Scientist: The target is SynChlorMet cassette protein ScmD, possibly just one domain of it: MIKSEDKPVRNEMLVLREEFDDWAILFDPDTGEGFGLNPVSVFVWKHLDGQNTMTEITKKVLAHFDETPENAHDEINEFVENLLKKGYAGYET

The starting nanobody, numbered sequentially along the chain, is: QVQLQESGGGLVQPGGSLRLSCAASGSLSIFELLGWYRQAPGKQRELVAAILSDGGTHYADSVKGRFTISRDNAKNTVYLQMNSLKPEDTAVYYCTAVLKATNRLYWGQGTQVTVSS

Predicted complex (target, then binder):
């Protein structure tokens, strides 16, 4: 379970390709799998740099997007937890 | 199990029209995005058109005004109407979908469109 003080880092082996209206595709070159990222997910992905806590990322999302759901912080945590499970994100040691 | 099956490709003269169909194995409501990519020989696969779950659409600049994406939820099918076709539109066209639950992007097998005299 990811914690609010954790500072996740995206796996730079993955390729982000921005397509339209802030949507992007995230490609895993090892498996050939792709994942579609909506605008909030792209924003979160770009902030997985080992320098932002989950709390800071959530605050930045809320400040950047005008209309976010009431459960935005839970959805952001779930997205990042799924990235961690896939090996698409991790932690610096 | 997400399966996507394209049909409707073929050979057509410049200025002609084709309609591509993509049948999904289940309800279209499970997808956040449905769309079409194409890949010409020696080129990267590029987005042609997309339709979002809220009905919003997007088109590549090279096809705006000529191509129309649509869907029929009752038939679990996505369409690409291609009008005023040009030789530059020659490519393998792939149906794509992004699953809401996992964000995973799925591809069909592709259908060849050839625009030639």
């Amino acid at each position: 379970m990811i914690k609010s003080e954790d500072k996740p880092v995206r796996n730079e082996m993955l390729v982000l390709r921005e397509e339209f209206d802030d949507w992007a595709i995230l490609f895993d070159p090892d498996t050939g799998e792709g994942f579609g990222l909506n605008p909030v997910s792209v924003f979160v992905w770009k902030h997985l740099d080992g320098q932002n806590t989950m709390t800071e990322i959530t605050k930045k999302v809320l400040a950047h997007f005008d209309e976010t759901p009431e459960n935005a912080h839970d959805e952001i945590n779930e997205f990042v937890e799924n990235l961690l499970k896939k090996g698409y994100a991790g932690y610096e040691t | 199990q997400v399966q996507l099956q394209e049909s409707g490709g073929g050979l057509v003269q410049p200025g002609g029209s084709l309609r591509l169909s993509c049948a999904a194995s289940g309800s279209l409501s499970i997808f956040e995005l449905l769309g079409w990519y194409r890949q010409a020989p020696g080129k990267q696969r590029e987005l042609v058109a997309a339709i979002l779950s809220d009905g919003g659409t997007h088109y590549a600049d090279s096809v705006k005004g000529r191509f129309t994406i649509s869907r029929d939820n009752a038939k679990n099918t996505v369409y690409l109407q291609m009008n005023s076709l040009k030789p530059e539109d020659t490519a393998v066209y792939y149906c794509t979908a992004v699953l809401k639950a996992t964000n995973r992007l799925y591809w069909g097998q592709g259908t060849q469109v050839t625009v030639s005299s």

All structures and binding effects here are model predictions, and none is an experimental finding.

What does arginine in place of the binder's Leu33 do?

Colleague: Predicted affinity increases greatly. Leucine at this CDR1 position packs against the target's Phe20 and Trp23. Arginine's long stem keeps both contacts, while its charged tip forms a salt bridge with the target's Glu19. Serving both aromatic and acidic neighbours probably explains the gain. This becomes the running best.

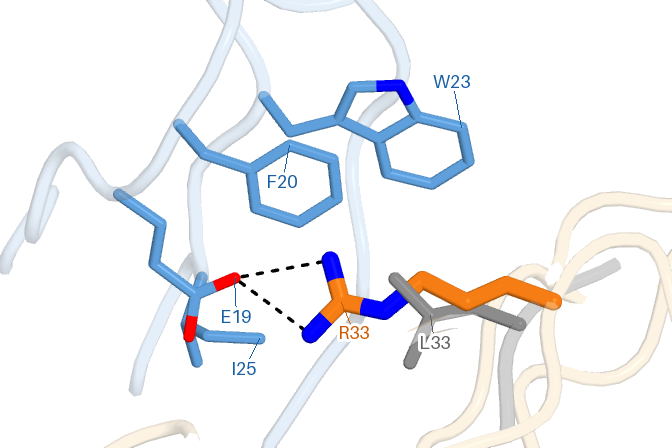
Arginine in place of Leu33, with the old side chain gray, the new one orange, and the target's Glu19, Phe20, Trp23 and Ile25 blue. Each close-up shows one of several predicted models, with close polar atoms joined by dashes; only those that persist from model to model count as bonds in the text.

Scientist: And asparagine in place of that Arg33?

Colleague: It is a much poorer predicted binder. Short, uncharged asparagine keeps Trp23 and hydrogen-bonds to the backbone of the target's Asp22, but loses Glu19 and Phe20. The pose shifts, and the binder's Glu32 loses its contacts with the target's Trp23 and Asn38. Arginine stays.

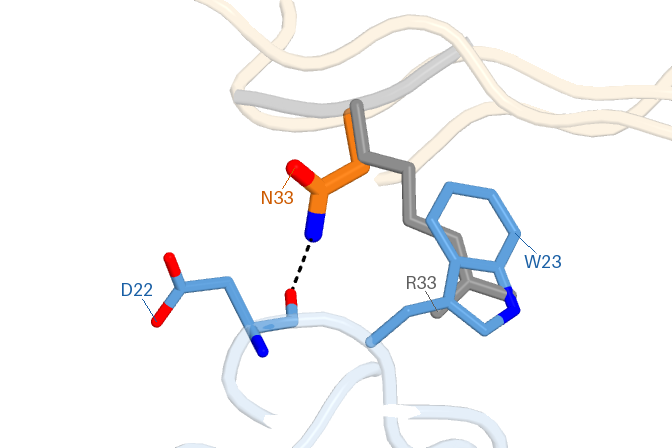
Asparagine in place of Arg33 near the target's Asp22 and Trp23, with the old binder laid onto the new pose.

Scientist: In CDR2, how does methionine in place of Leu52 fare?

Colleague: The replacement is predicted to be strongly deleterious. Leucine touches the target's Trp23, and methionine reaches Phe20 as well, while the binder's Glu32 stops packing against Asn38. These small changes don't explain so large a drop. Leucine remains.

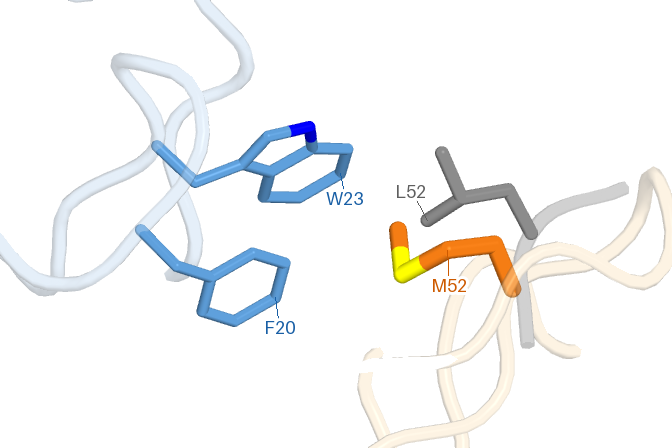
Methionine in place of Leu52, beside the target's Phe20 and Trp23.

Scientist: What about leucine in place of Arg33, with histidine in place of Asn103?

Colleague: Predicted affinity decreases. Leucine gives up the salt bridge to Glu19. In CDR3, histidine keeps the backbone hydrogen bond to the target's Gly36 but lacks asparagine's contact with Phe35. Undoing the first step probably costs something, though histidine's share is unclear. Neither is kept.

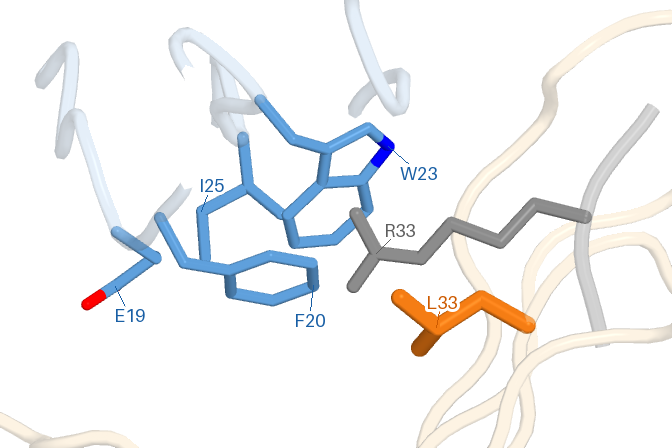
Leucine in place of Arg33, among the target's Glu19, Phe20, Trp23 and Ile25.

Scientist: Suppose CDR3 takes threonine in place of Val98 and phenylalanine in place of Arg104.

Colleague: That is a far poorer predicted binder. Threonine meets the target's Gly36 as valine does, but brings a polar hydroxyl. Phenylalanine keeps Phe35 and adds Lys86, while losing arginine's salt bridge to the target's Glu33. Either replacement could be responsible, and both are dropped.

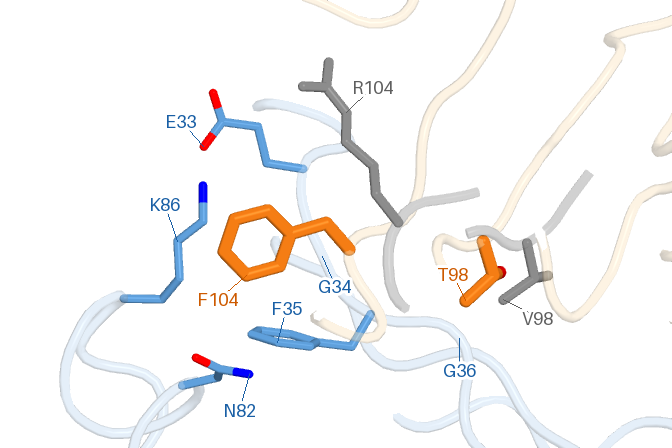
Threonine in place of Val98 and phenylalanine in place of Arg104, near the target's Glu33, Phe35, Gly36 and Lys86.

Scientist: How about leucine in place of Ala50, plus methionine in place of Leu105?

Colleague: The pair is predicted to be strongly deleterious, and the complex is too uncertain to assign new contacts. In the running best, Ala50 of CDR2 touches the target's Phe20, and Leu105 of CDR3 forms a backbone hydrogen bond with Gly34. Crowding is conceivable but unproven. Neither replacement stays.

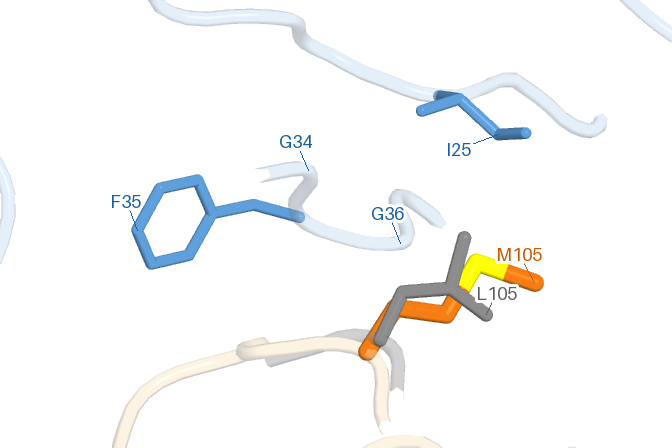
Methionine in place of Leu105, by the target's Ile25, Gly34, Phe35 and Gly36.

Scientist: What happens with arginine in place of Glu32 and tyrosine in place of His58?

Colleague: Predicted affinity decreases sharply. Tyrosine in CDR2 touches the target's Phe20, as histidine does. The charge reversal in CDR1 keeps Trp23 but removes glutamate's hydrogen bond to Asn38, and the binder's Arg104 also loses its salt bridge. Position 32 looks the likelier cause, though this step doesn't isolate it. Both are discarded.

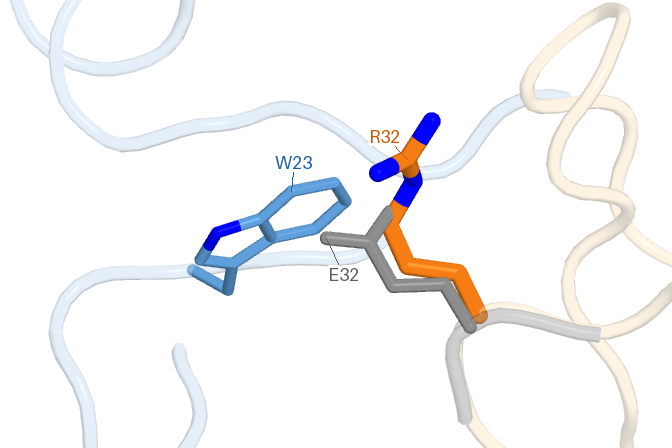
Arginine in place of Glu32 by the target's Trp23, with the old binder laid onto the new pose.

Scientist: And valine in place of Leu105?

Colleague: It makes a much poorer predicted binder. Valine keeps the backbone bond to the target's Gly34 and touches Ile25 and Phe35 too. However, the binder's Glu32 loses Asn38, and its Asn103 loses Phe35. The shorter, beta-branched side chain may seat the nanobody differently, so leucine stays.

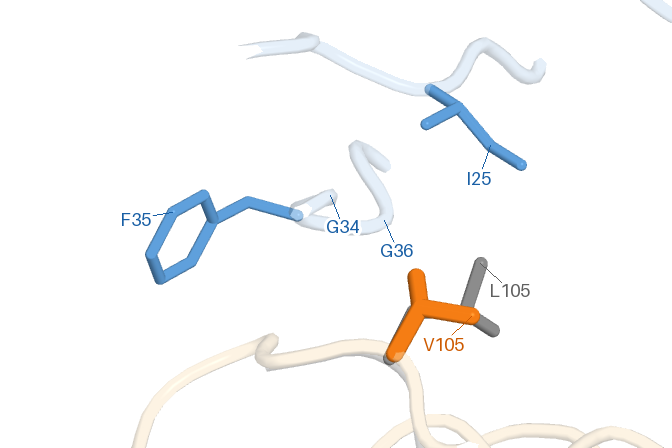
Valine in place of Leu105, against the target's Ile25, Gly34, Phe35 and Gly36.

Scientist: What does phenylalanine in place of Val98 give?

Colleague: A large decrease in predicted affinity. Valine rests against the target's Gly36. The ring reaches Trp23 as well, but the backbone bond between the binder's Leu105 and the target's Gly34 disappears. The extra bulk may push CDR3 off that strand. Valine is retained.

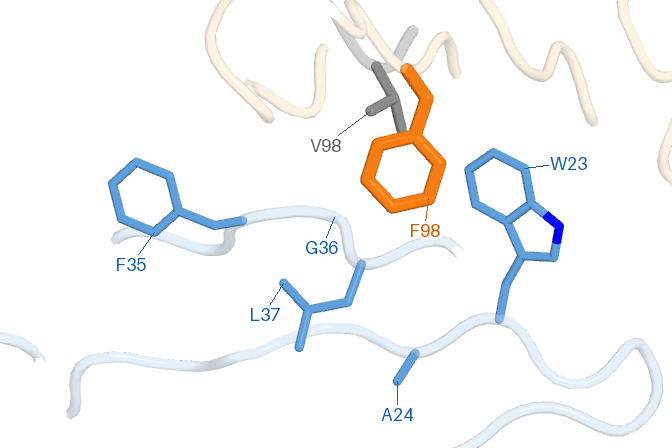
Phenylalanine in place of Val98, near the target's Trp23, Phe35 and Gly36.

Scientist: Next, leucine in place of Arg33, together with aspartate in place of Leu99?

Colleague: This is predicted to be highly deleterious. The salt bridge to Glu19 goes again, although the aromatic contacts survive. Position 99 in CDR3 has no stable target contact with either residue, so any effect of aspartate is probably indirect. The running best is unchanged.

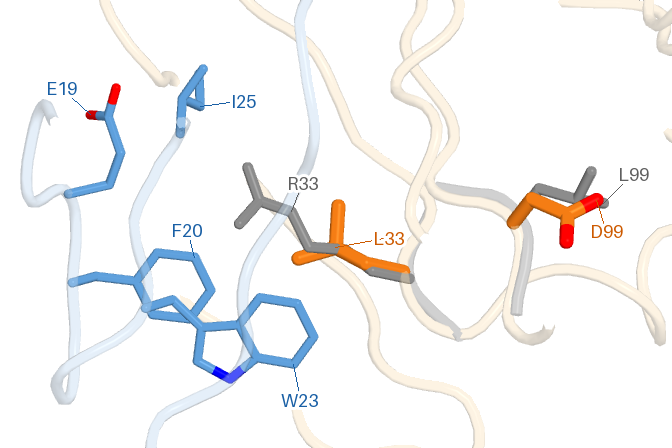
Leucine in place of Arg33, paired with aspartate in place of Leu99, with the target's Glu19, Phe20, Trp23 and Ile25.

Scientist: What of arginine in place of Ile30 and glycine in place of Asn103?

Colleague: The result is a poorer predicted binder. Neither residue at position 30, in CDR1, engages the target consistently. Glycine preserves the backbone bond to Gly36 but loses the contact with Phe35 and may loosen the loop. Their effects can't be separated, and neither is kept.

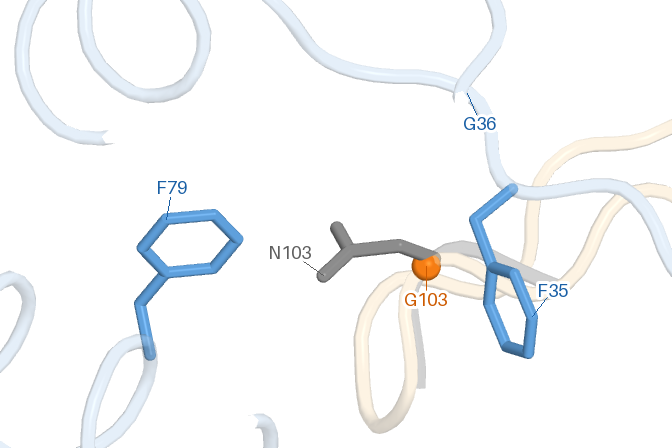
Glycine in place of Asn103, beside the target's Phe35, Gly36 and Phe79.

Scientist: How does tyrosine in place of Arg104 do?

Colleague: It is predicted to be beneficial. Tyrosine gives up the salt bridge to the target's Glu33 but packs against Phe35 and Lys86. CDR3 also gains contacts with target helices: the binder's Ala101 backbone hydrogen-bonds to Asn82, and its Asn103 touches Phe79. That broader fit may outweigh the lost charge pair. Phenylalanine touches the same two residues, so the earlier drop may reflect its missing hydroxyl or the accompanying Thr98. Tyr104 joins Arg33 in the running best.

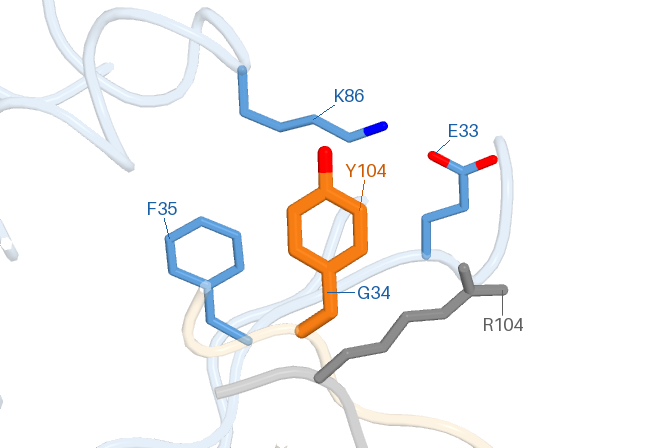
Tyrosine in place of Arg104, near the target's Glu33, Gly34, Phe35 and Lys86.

Scientist: Now isoleucine in place of Arg33, with glutamine in place of Asn103?

Colleague: Predicted affinity decreases steeply. Isoleucine holds Trp23 but loses Phe20. Asparagine by now touches the target's Phe35 and Phe79 and hydrogen-bonds to Asn82, whereas glutamine, one carbon longer, keeps only the backbone bond to Gly36. Both losses could contribute, and the pair is dropped.

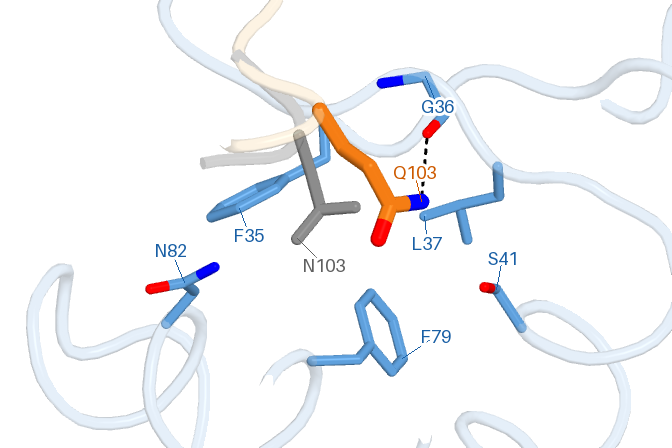
Glutamine in place of Asn103, near the target's Phe35, Gly36, Phe79 and Asn82.

Scientist: What about tyrosine in place of His58 by itself?

Colleague: That is predicted to be neutral. Either ring lies against the target's Phe20, and nothing else changes. This points toward Arg32 as the trouble in the earlier pair, though the background now differs. Histidine stays.

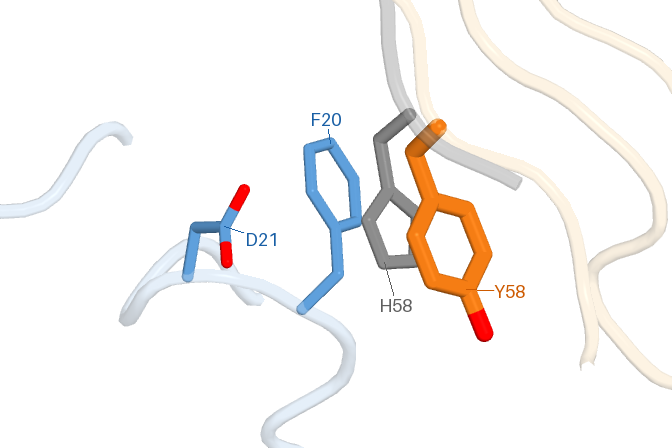
Tyrosine in place of His58, beside the target's Phe20 and Asp21.

Scientist: And alanine in place of Thr102, in CDR3?

Colleague: It is a much poorer predicted binder. Both residues only graze the target's Phe35 and Asn82, but the neighbouring Asn103 loses its hydrogen bond to Asn82. Threonine may help shape the loop for that bond, and it is kept.

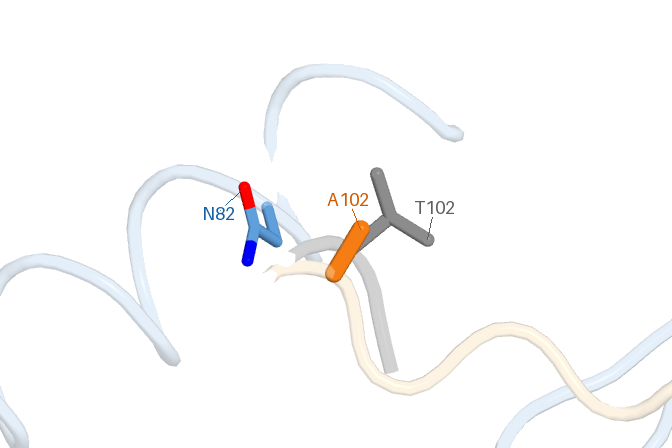
Alanine in place of Thr102, near the target's Asn82.

Scientist: How do serine in place of Thr102 and methionine in place of Leu105 compare?

Colleague: Together they are predicted to be strongly deleterious. Serine makes the same glancing contacts as threonine, and methionine matches leucine's contacts with Ile25, Gly34 and Phe35. Yet the binder's Ala101 and Asn103 both lose their bonds to Asn82, with Asn103 bonding to the target's Ser41 instead. Either replacement might unsettle the loop, and neither stays.

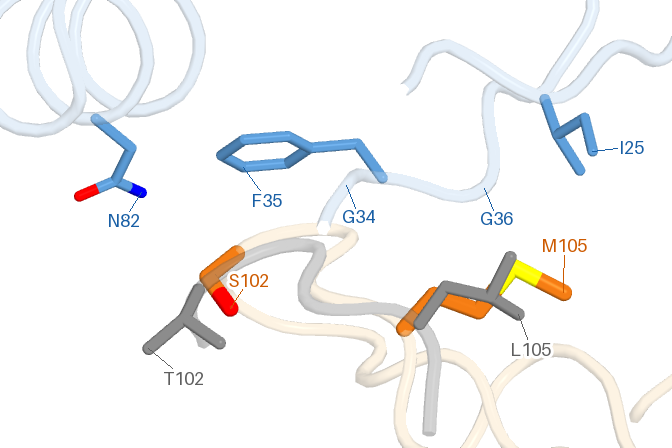
Serine in place of Thr102 and methionine in place of Leu105, with the target's Ile25, Gly34, Phe35 and Asn82.

Scientist: What does tryptophan in place of Thr102 do?

Colleague: Predicted affinity decreases greatly. The large ring packs against Asn82, which threonine only brushes, but both CDR3 hydrogen bonds to that residue vanish. Smaller and larger residues alike disturb this bonding, suggesting that threonine's particular shape supports it. Threonine remains.

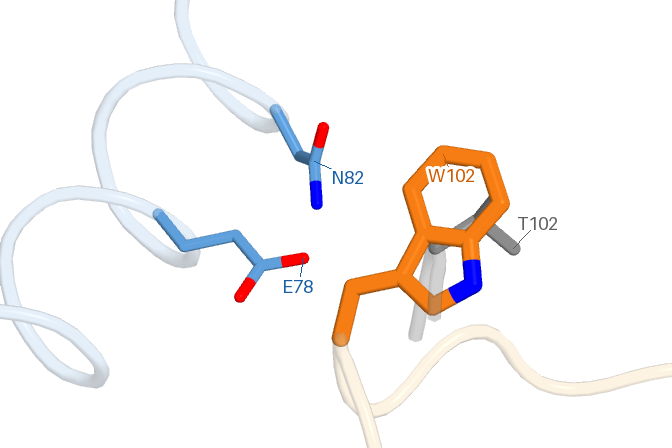
Tryptophan in place of Thr102, by the target's Glu78 and Asn82.

Scientist: What about glycine in place of Ile30 and asparagine in place of Leu52?

Colleague: That is a better predicted binder. Position 30 still makes no lasting contact, and asparagine touches Trp23 as leucine does. The binder's Arg33 gains a salt bridge with the target's Asp21, and its His58 moves from Phe20 to Asp21, while Ala50 loses Phe20. A closer fit to this acidic loop may explain the gain, but neither replacement can take the credit alone. Both enter the running best.

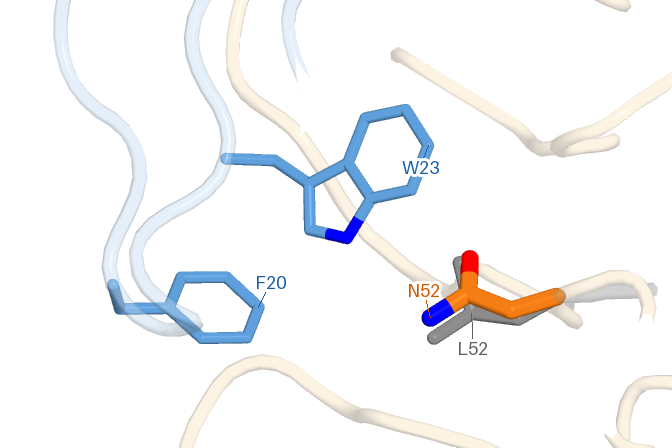
Asparagine in place of Leu52, near the target's Phe20 and Trp23.

Scientist: And methionine in place of Tyr59, in CDR2?

Colleague: Predicted affinity is essentially unchanged. Both side chains only skim the target's Phe20, so there is probably little to gain or lose. Tyrosine stays.

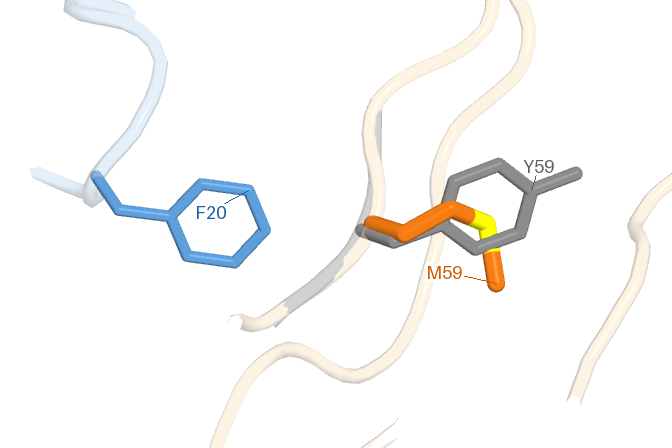
Methionine in place of Tyr59, near the target's Phe20.

Scientist: Which design is best overall?

Colleague: The one carrying Gly30, Arg33, Asn52 and Tyr104. It is a far better predicted binder than the start, with a confidently modelled interface: QVQLQESGGGLVQPGGSLRLSCAASGSLSGFERLGWYRQAPGKQRELVAAINSDGGTHYADSVKGRFTISRDNAKNTVYLQMNSLKPEDTAVYYCTAVLKATNYLYWGQGTQVTVSS

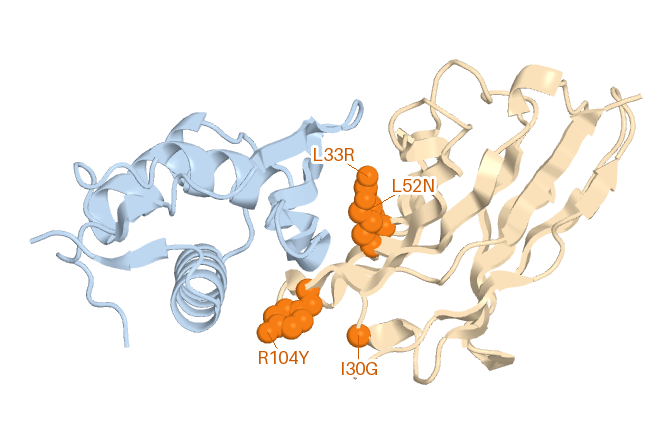
The whole final complex, with the target pale blue, the binder pale orange and side chains that differ from the start as orange spheres.

Scientist: So what does this target want from a binder?

Colleague: Around the target's Glu19, Phe20, Asp21 and Trp23, the predictions favor arginine at binder position 33, able to pack against a ring and reach an acid. They also favor keeping Glu32 for its bond to Asn38, and pairing Asn52 with Gly30. The framework contributes too, with Tyr37 bonding to the target's Glu19, Arg45 to Arg17 through the backbone, and Leu47 covering Phe20.

Along the target's Gly34 to Gly36, they favor backbone bonds from the binder's Asn103 and Leu105, with compact Val98 alongside and aromatic Tyr104 against Phe35. Thr102 appears to support the bonding to Asn82. Positions 58 and 59 each tolerate the one alternative tried.

The predictions argue against shorter, uncharged residues at 33, methionine at 52, a bulky ring at 98, valine at 105, alanine or tryptophan at 102, and probably a positive charge at 32. Extra packing tends not to pay when it costs the binder its existing hydrogen bonds.